# Interface edits in a minibinder against TsaE

The target was TsaE, a bacterial protein involved in making the tRNA modification threonylcarbamoyladenosine. The binding site comprised an exposed β-strand and the helices beside it.

Target sequence, possibly a single domain: MGEVQMTALAARLAPALKPPFCLHLHGDLGAGKTTFVRALIQGMGYAGRVKSPTYGLLEHYPLADVQVLHLDLYRIGDPEELEFLGITDLFDEKTVLLAEWPERGGALLPAADAVLEFNHSGTERRVTILPYSSSGNALCHSFQRLL

Starting binder, 84 residues: MGRKVKFKIRLNGKTIFINMLIERRKDENGEPYWELAVITKEGNKIVINVSRYEKLEDALDRMDELIEMIYERADEVELLEEIN

All structures and effects described here were predicted by computation, and none was measured.

In the starting design, the binder's fourth strand paired with the target strand: I46, I48 and V50 formed backbone hydrogen bonds with target I129, V127 and R125, respectively. Each mutant was built on and compared with the best design so far, called the baseline. Residues belong to the binder unless marked as the target's.

## K26I, E35N, K41T and N49Y

Together, K26I, E35N, K41T and N49Y were predicted to be neutral. Y49 replaced a hydrogen bond to target R126 with packing against target E124 and R126, while T41 lost the hydrogen bond to target Q144. N35 and I26 drew away from target Q5 and V4. New packing may have offset these losses, and the baseline was unchanged.

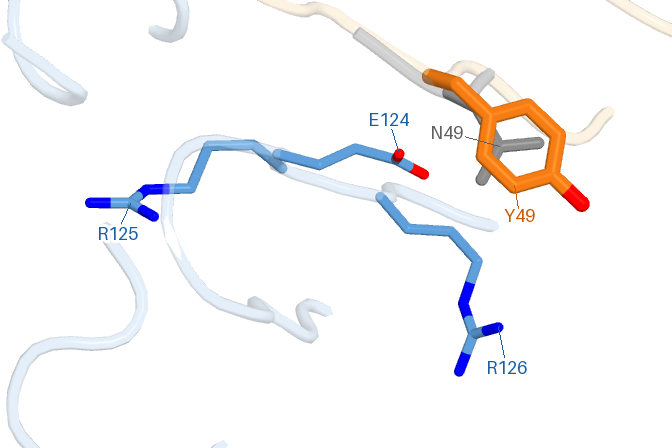
N49Y beside target E124, R125 and R126, with the old side chain gray, the new one orange and target residues blue. The close-ups each come from a single predicted structure, whose polar contacts are dashed; the description keeps to bonds found in a majority of the models.

## I48R

I48R was predicted to be strongly deleterious. I48 had paired with target V127 and rested against target F143, whereas the mutant could not be placed reliably on the target. A long, charged side chain probably suited this hydrophobic surface poorly. The edit was discarded.

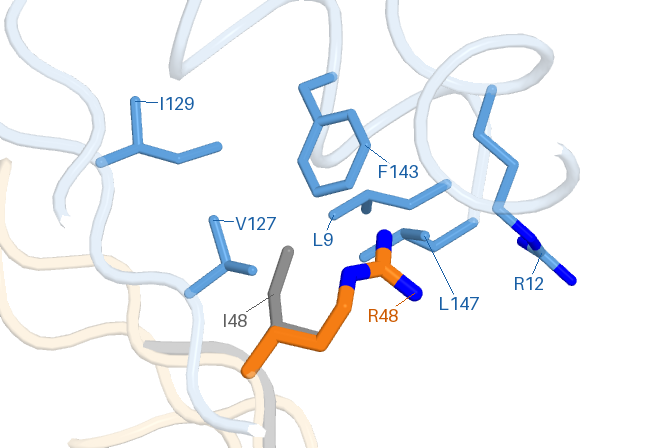
I48R laid onto the baseline pose, among target L9, R12, V127, I129, F143 and L147.

## I46Q

The I46Q mutant was far less likely to bind, by the model, and was dropped. I46 had lain against target C140 and F143, and with glutamine no dependable binding arrangement emerged. The cost of burying a polar amide there is a plausible cause.

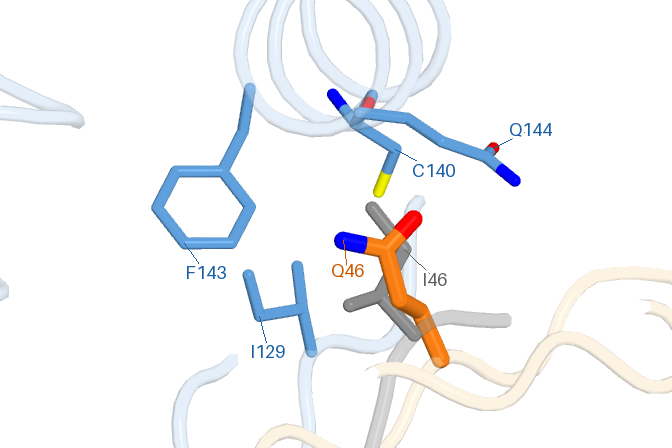
I46Q with target I129, C140, F143 and Q144.

## A37M and V50L

A37M with V50L was predicted to strengthen binding, and this mutant became the baseline. L50 kept the backbone bond to target R125 and also reached target Q5, while M37 made no consistent contact. Elsewhere, E23 gained a salt bridge to target R12, and I48 added packing against target L9 and I129. The contacts pointed toward leucine, although the edits were not separated.

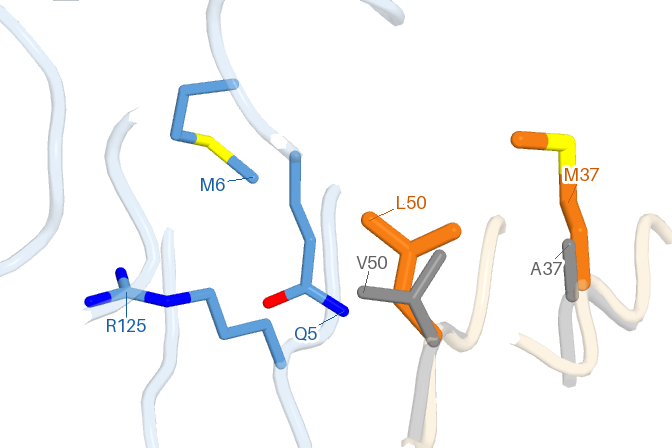
V50L and A37M, shown with target Q5, M6 and R125.

## R25K and I46E

The predicted effect of R25K with I46E was strongly negative, and neither was kept. K25 eased a close approach to the like-charged target R12. E46 retained its backbone bond and hydrogen-bonded to target Q144, but lost the packing against target I129, C140 and F143. As with I46Q, polarity at a hydrophobic position was the likely problem.

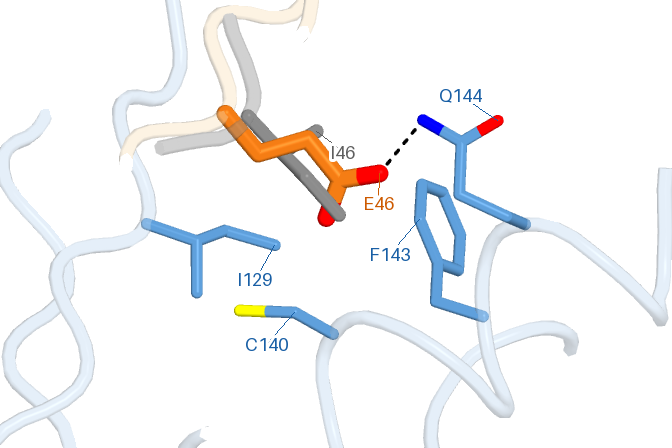
I46E with target I129, C140, F143 and Q144.

## K26F, E28V, K41Q and S51K

K26F, E28V, K41Q and S51K left predicted binding about the same and were not retained. V28 removed a negative charge near target E3 and touched target M1, and Q41 hydrogen-bonded to target Q144. F26 and K51 kept the earlier contacts, with no salt bridge from K51 to target E124. I48 lost contact with target I129, possibly cancelling any gain.

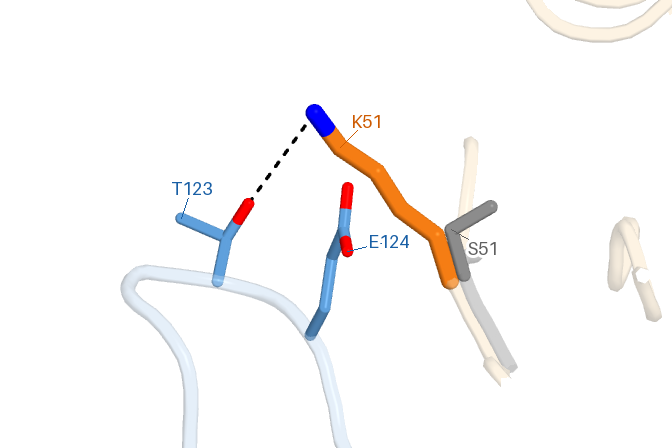
S51K beside target T123 and E124.

## L50V and I83V

The mutant carrying L50V and I83V was predicted to bind worse, so the baseline stood. V50 still contacted target Q5 and R125, but the E23 salt bridge and the packing of I48 against target I129 disappeared. Both had arrived with A37M and V50L. Since residue 83 had no stable target contact, the smaller side chain at 50 was the likelier cause.

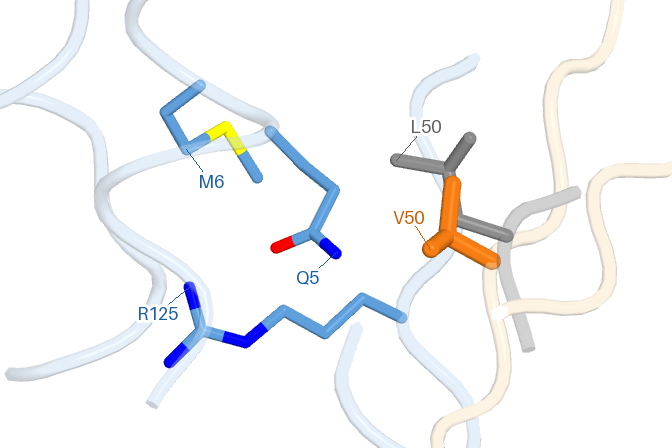
L50V with target Q5, M6 and R125.

## I39W and I48E

I39W and I48E were predicted to weaken binding greatly and were rejected. I39 had touched target L147, and I48 had nestled among target L9, V127, I129 and F143. The mutant had no well-defined placement. Charge at 48 was again suspect, though the bulky tryptophan may have contributed.

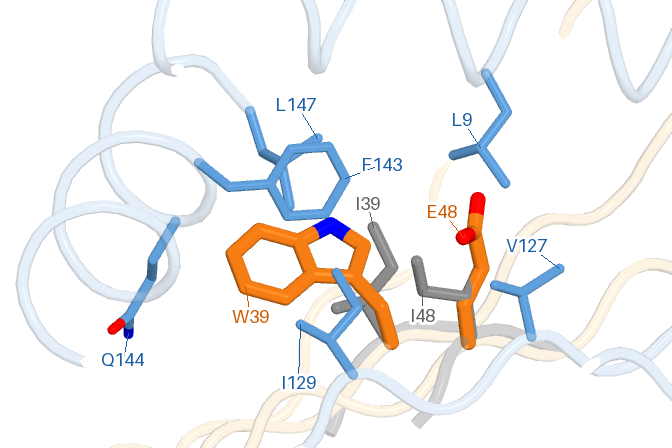
I48E and I39W laid onto the baseline pose, with target L9, V127, I129, F143, Q144 and L147.

## K4E, I46F, V47Y and N49Q

Combining K4E, I46F, V47Y and N49Q was predicted to be highly deleterious, and none was carried forward. F46 kept its backbone bond but traded target F143 for Q144. Y47 shifted from target R126 to T128, Q49 lost the hydrogen bond to target R126, and E4 lost a marginal contact. Aromatic rings may have fitted the paired strands poorly, but no edit was isolated.

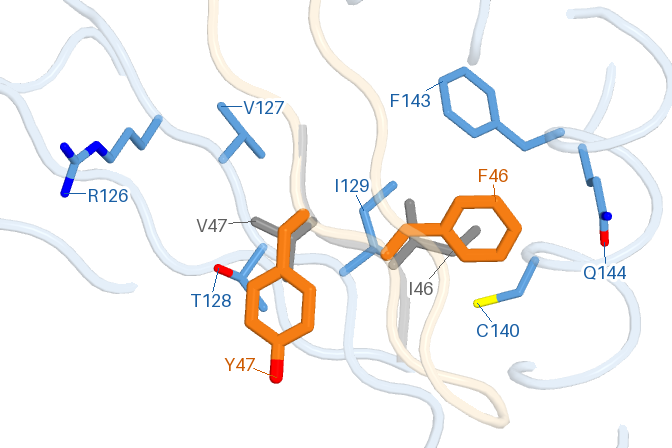
I46F and V47Y with target R126 to I129, C140, F143 and Q144.

## N19D

N19D was predicted to be neutral and was not adopted. N19 had only grazed target Q144 and L147, and D19 grazed the latter, so the new charge probably had little to interact with.

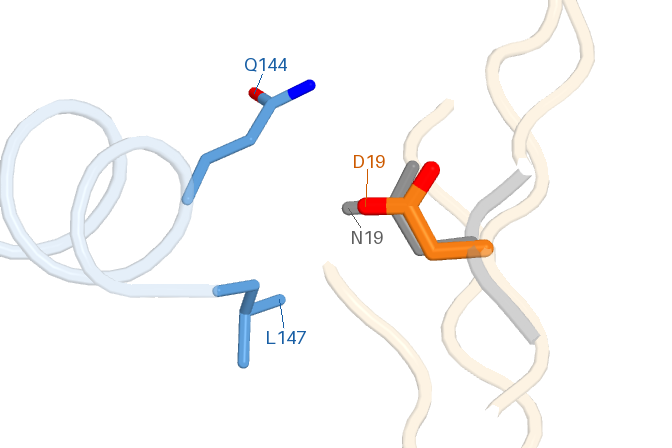
N19D near target Q144 and L147.

## D27Y, Y33Q, K41Y and N44V

With D27Y, Y33Q, K41Y and N44V, the design was less likely to bind, by the model. It adopted a different pose, in which residue 44 left target P131 for T123 and R125 at the strand's opposite end. Y27, Q33 and Y41 made no lasting target contacts. The shift could not be assigned to one edit, and the baseline remained.

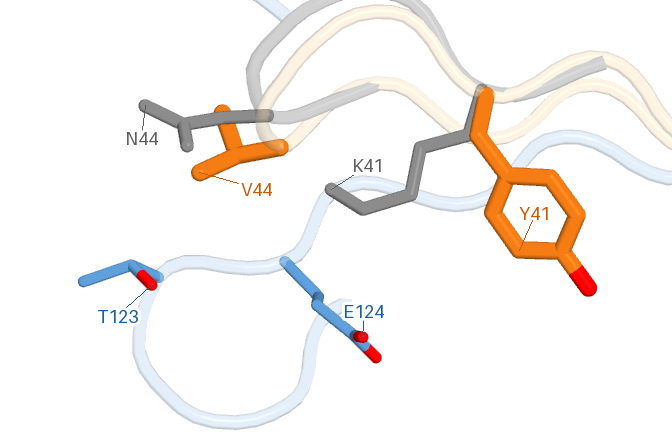
N44V and K41Y with target T123 and E124, the old binder laid onto the new pose.

## L21I

L21I had no appreciable predicted effect and was set aside. Both isomers merely brushed target R12, consistent with a conservative change at the rim of the interface.

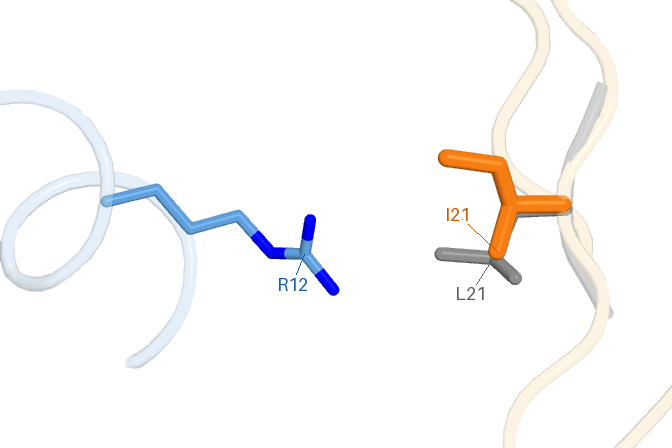
L21I beside target R12.

## K4F

The K4F mutant was predicted to bind about as well as the baseline, which was kept. K4 had made glancing contact with target L147, and the phenylalanine found no steady partner.

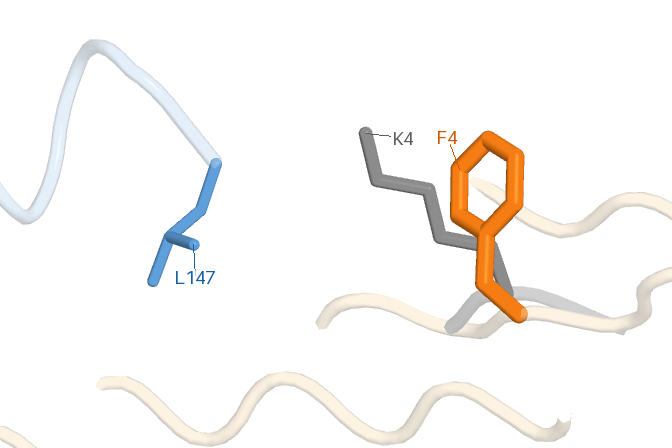
K4F near target L147.

## L50I

The predicted effect of L50I was neutral, and leucine stayed. I50 preserved both the packing against target Q5 and the backbone bond to target R125. Alongside the valine results, this suggested that size mattered more than branching here.

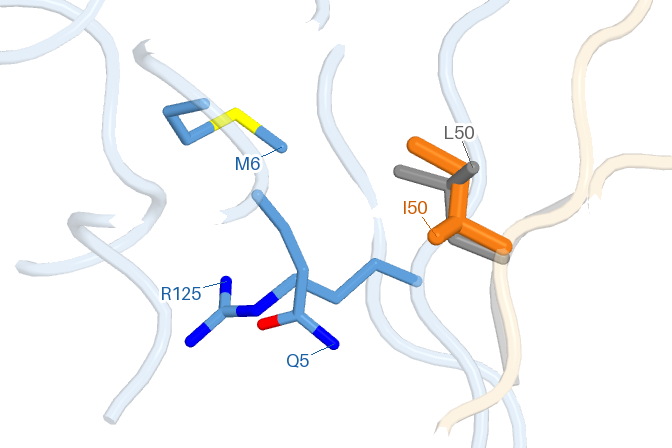
L50I with target Q5, M6 and R125.

## L21I and Y33F

L21I with Y33F was predicted to be beneficial, and both entered the baseline. Y33 had only skimmed the target's first helix, whereas F33 packed against target Q5. R25 also gained contact with target V4, and E28 hydrogen-bonded to the backbone of target M1. Because L21I alone had been neutral, Y33F probably drove the gain, perhaps because the ring sat closer without its hydroxyl.

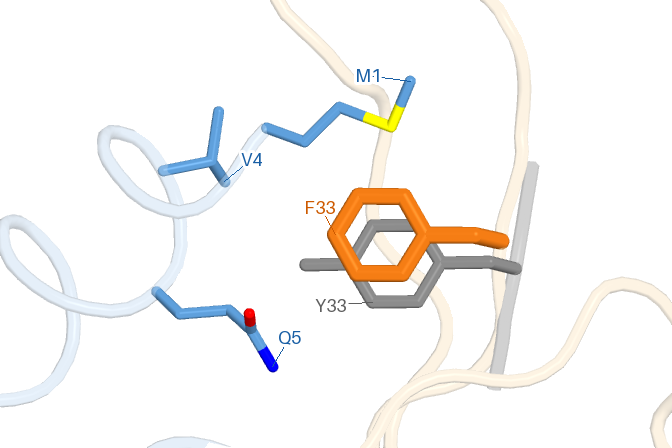
Y33F with target M1, V4 and Q5.

## N49D

The N49D mutant was predicted to bind better and became the baseline. The hydrogen bond to target R126 became a salt bridge. Aspartate has nearly the shape of asparagine, so it probably added charge attraction without disturbing the paired strands.

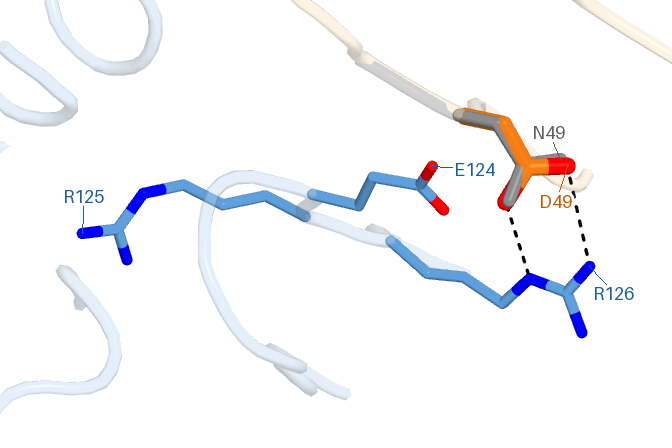
N49D with target E124, R125 and R126.

## N19T, E35D, S51I and R52K

The joint predicted effect of N19T, E35D, S51I and R52K was positive, and all were carried forward. T19 and I51 turned faint contacts into packing against target L147 and E124, respectively, while D35 kept the hydrogen bond to target Q5. K52 gave up the arginine's hydrogen bonds to target Q5 and T123, but also its proximity to the positive target R125. Better packing and less repulsion may both have helped.

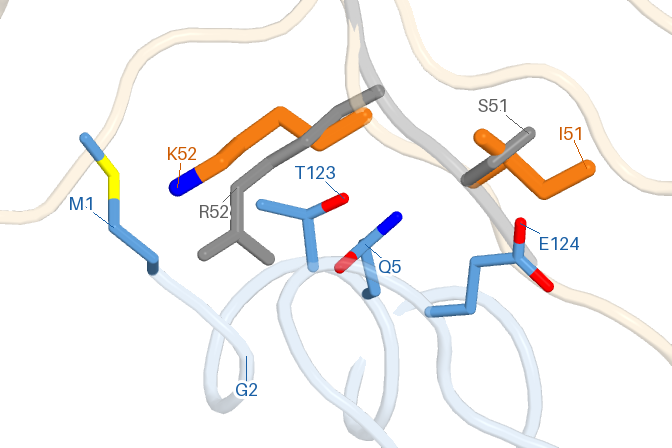
R52K and S51I with target M1, G2, Q5, T123 and E124.

## D35H and L50I

D35H with L50I was predicted to weaken binding and was not kept. H35 lay against target V4 and Q5 without the hydrogen bond, F33 lost contact with target Q5, and I50 no longer packed against target R125. New contacts from K6, M37 and N44 apparently did not compensate. L50I had been neutral on an earlier baseline, making histidine the likelier cause.

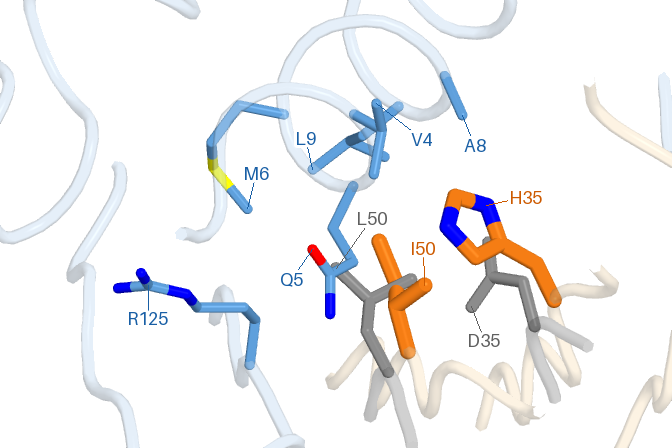
L50I and D35H with target V4, Q5, M6, A8, L9 and R125.

## Final design

The best design carried N19T, L21I, Y33F, E35D, A37M, N49D, V50L, S51I and R52K. It was predicted to bind far better than the starting design, with a confidently modelled interface.

Final sequence: MGRKVKFKIRLNGKTIFITMIIERRKDENGEPFWDLMVITKEGNKIVIDLIKYEKLEDALDRMDELIEMIYERADEVELLEEIN

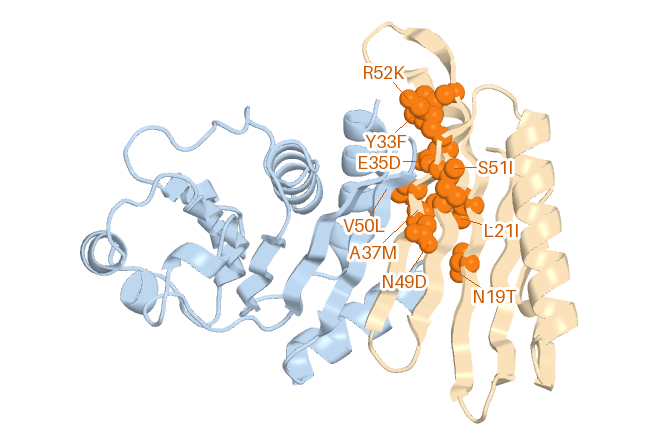
The final complex, with the target pale blue, the binder pale orange and side chains that differ from the start as orange spheres.

## What the predictions favored

The predictions favored a binder strand paired with target R125, V127 and I129, with isoleucines at 46 and 48 covering the hydrophobic surface around target F143. Position 49 was best served by aspartate opposite target R126, and position 50 by an aliphatic side chain larger than valine. Against target V4 and Q5, the preferred designs had phenylalanine at 33 and an acidic hydrogen-bonding partner at 35. Packing from T19 and I51 accompanied a further gain, though only as part of a group of edits.

The main feature to avoid was a polar or charged side chain at 46 or 48. Every large predicted loss involved one of these positions, including a combination with phenylalanine at 46, so shape probably mattered as well as hydrophobicity. Single edits at the lightly contacting positions 4, 19 and 21 made little predicted difference.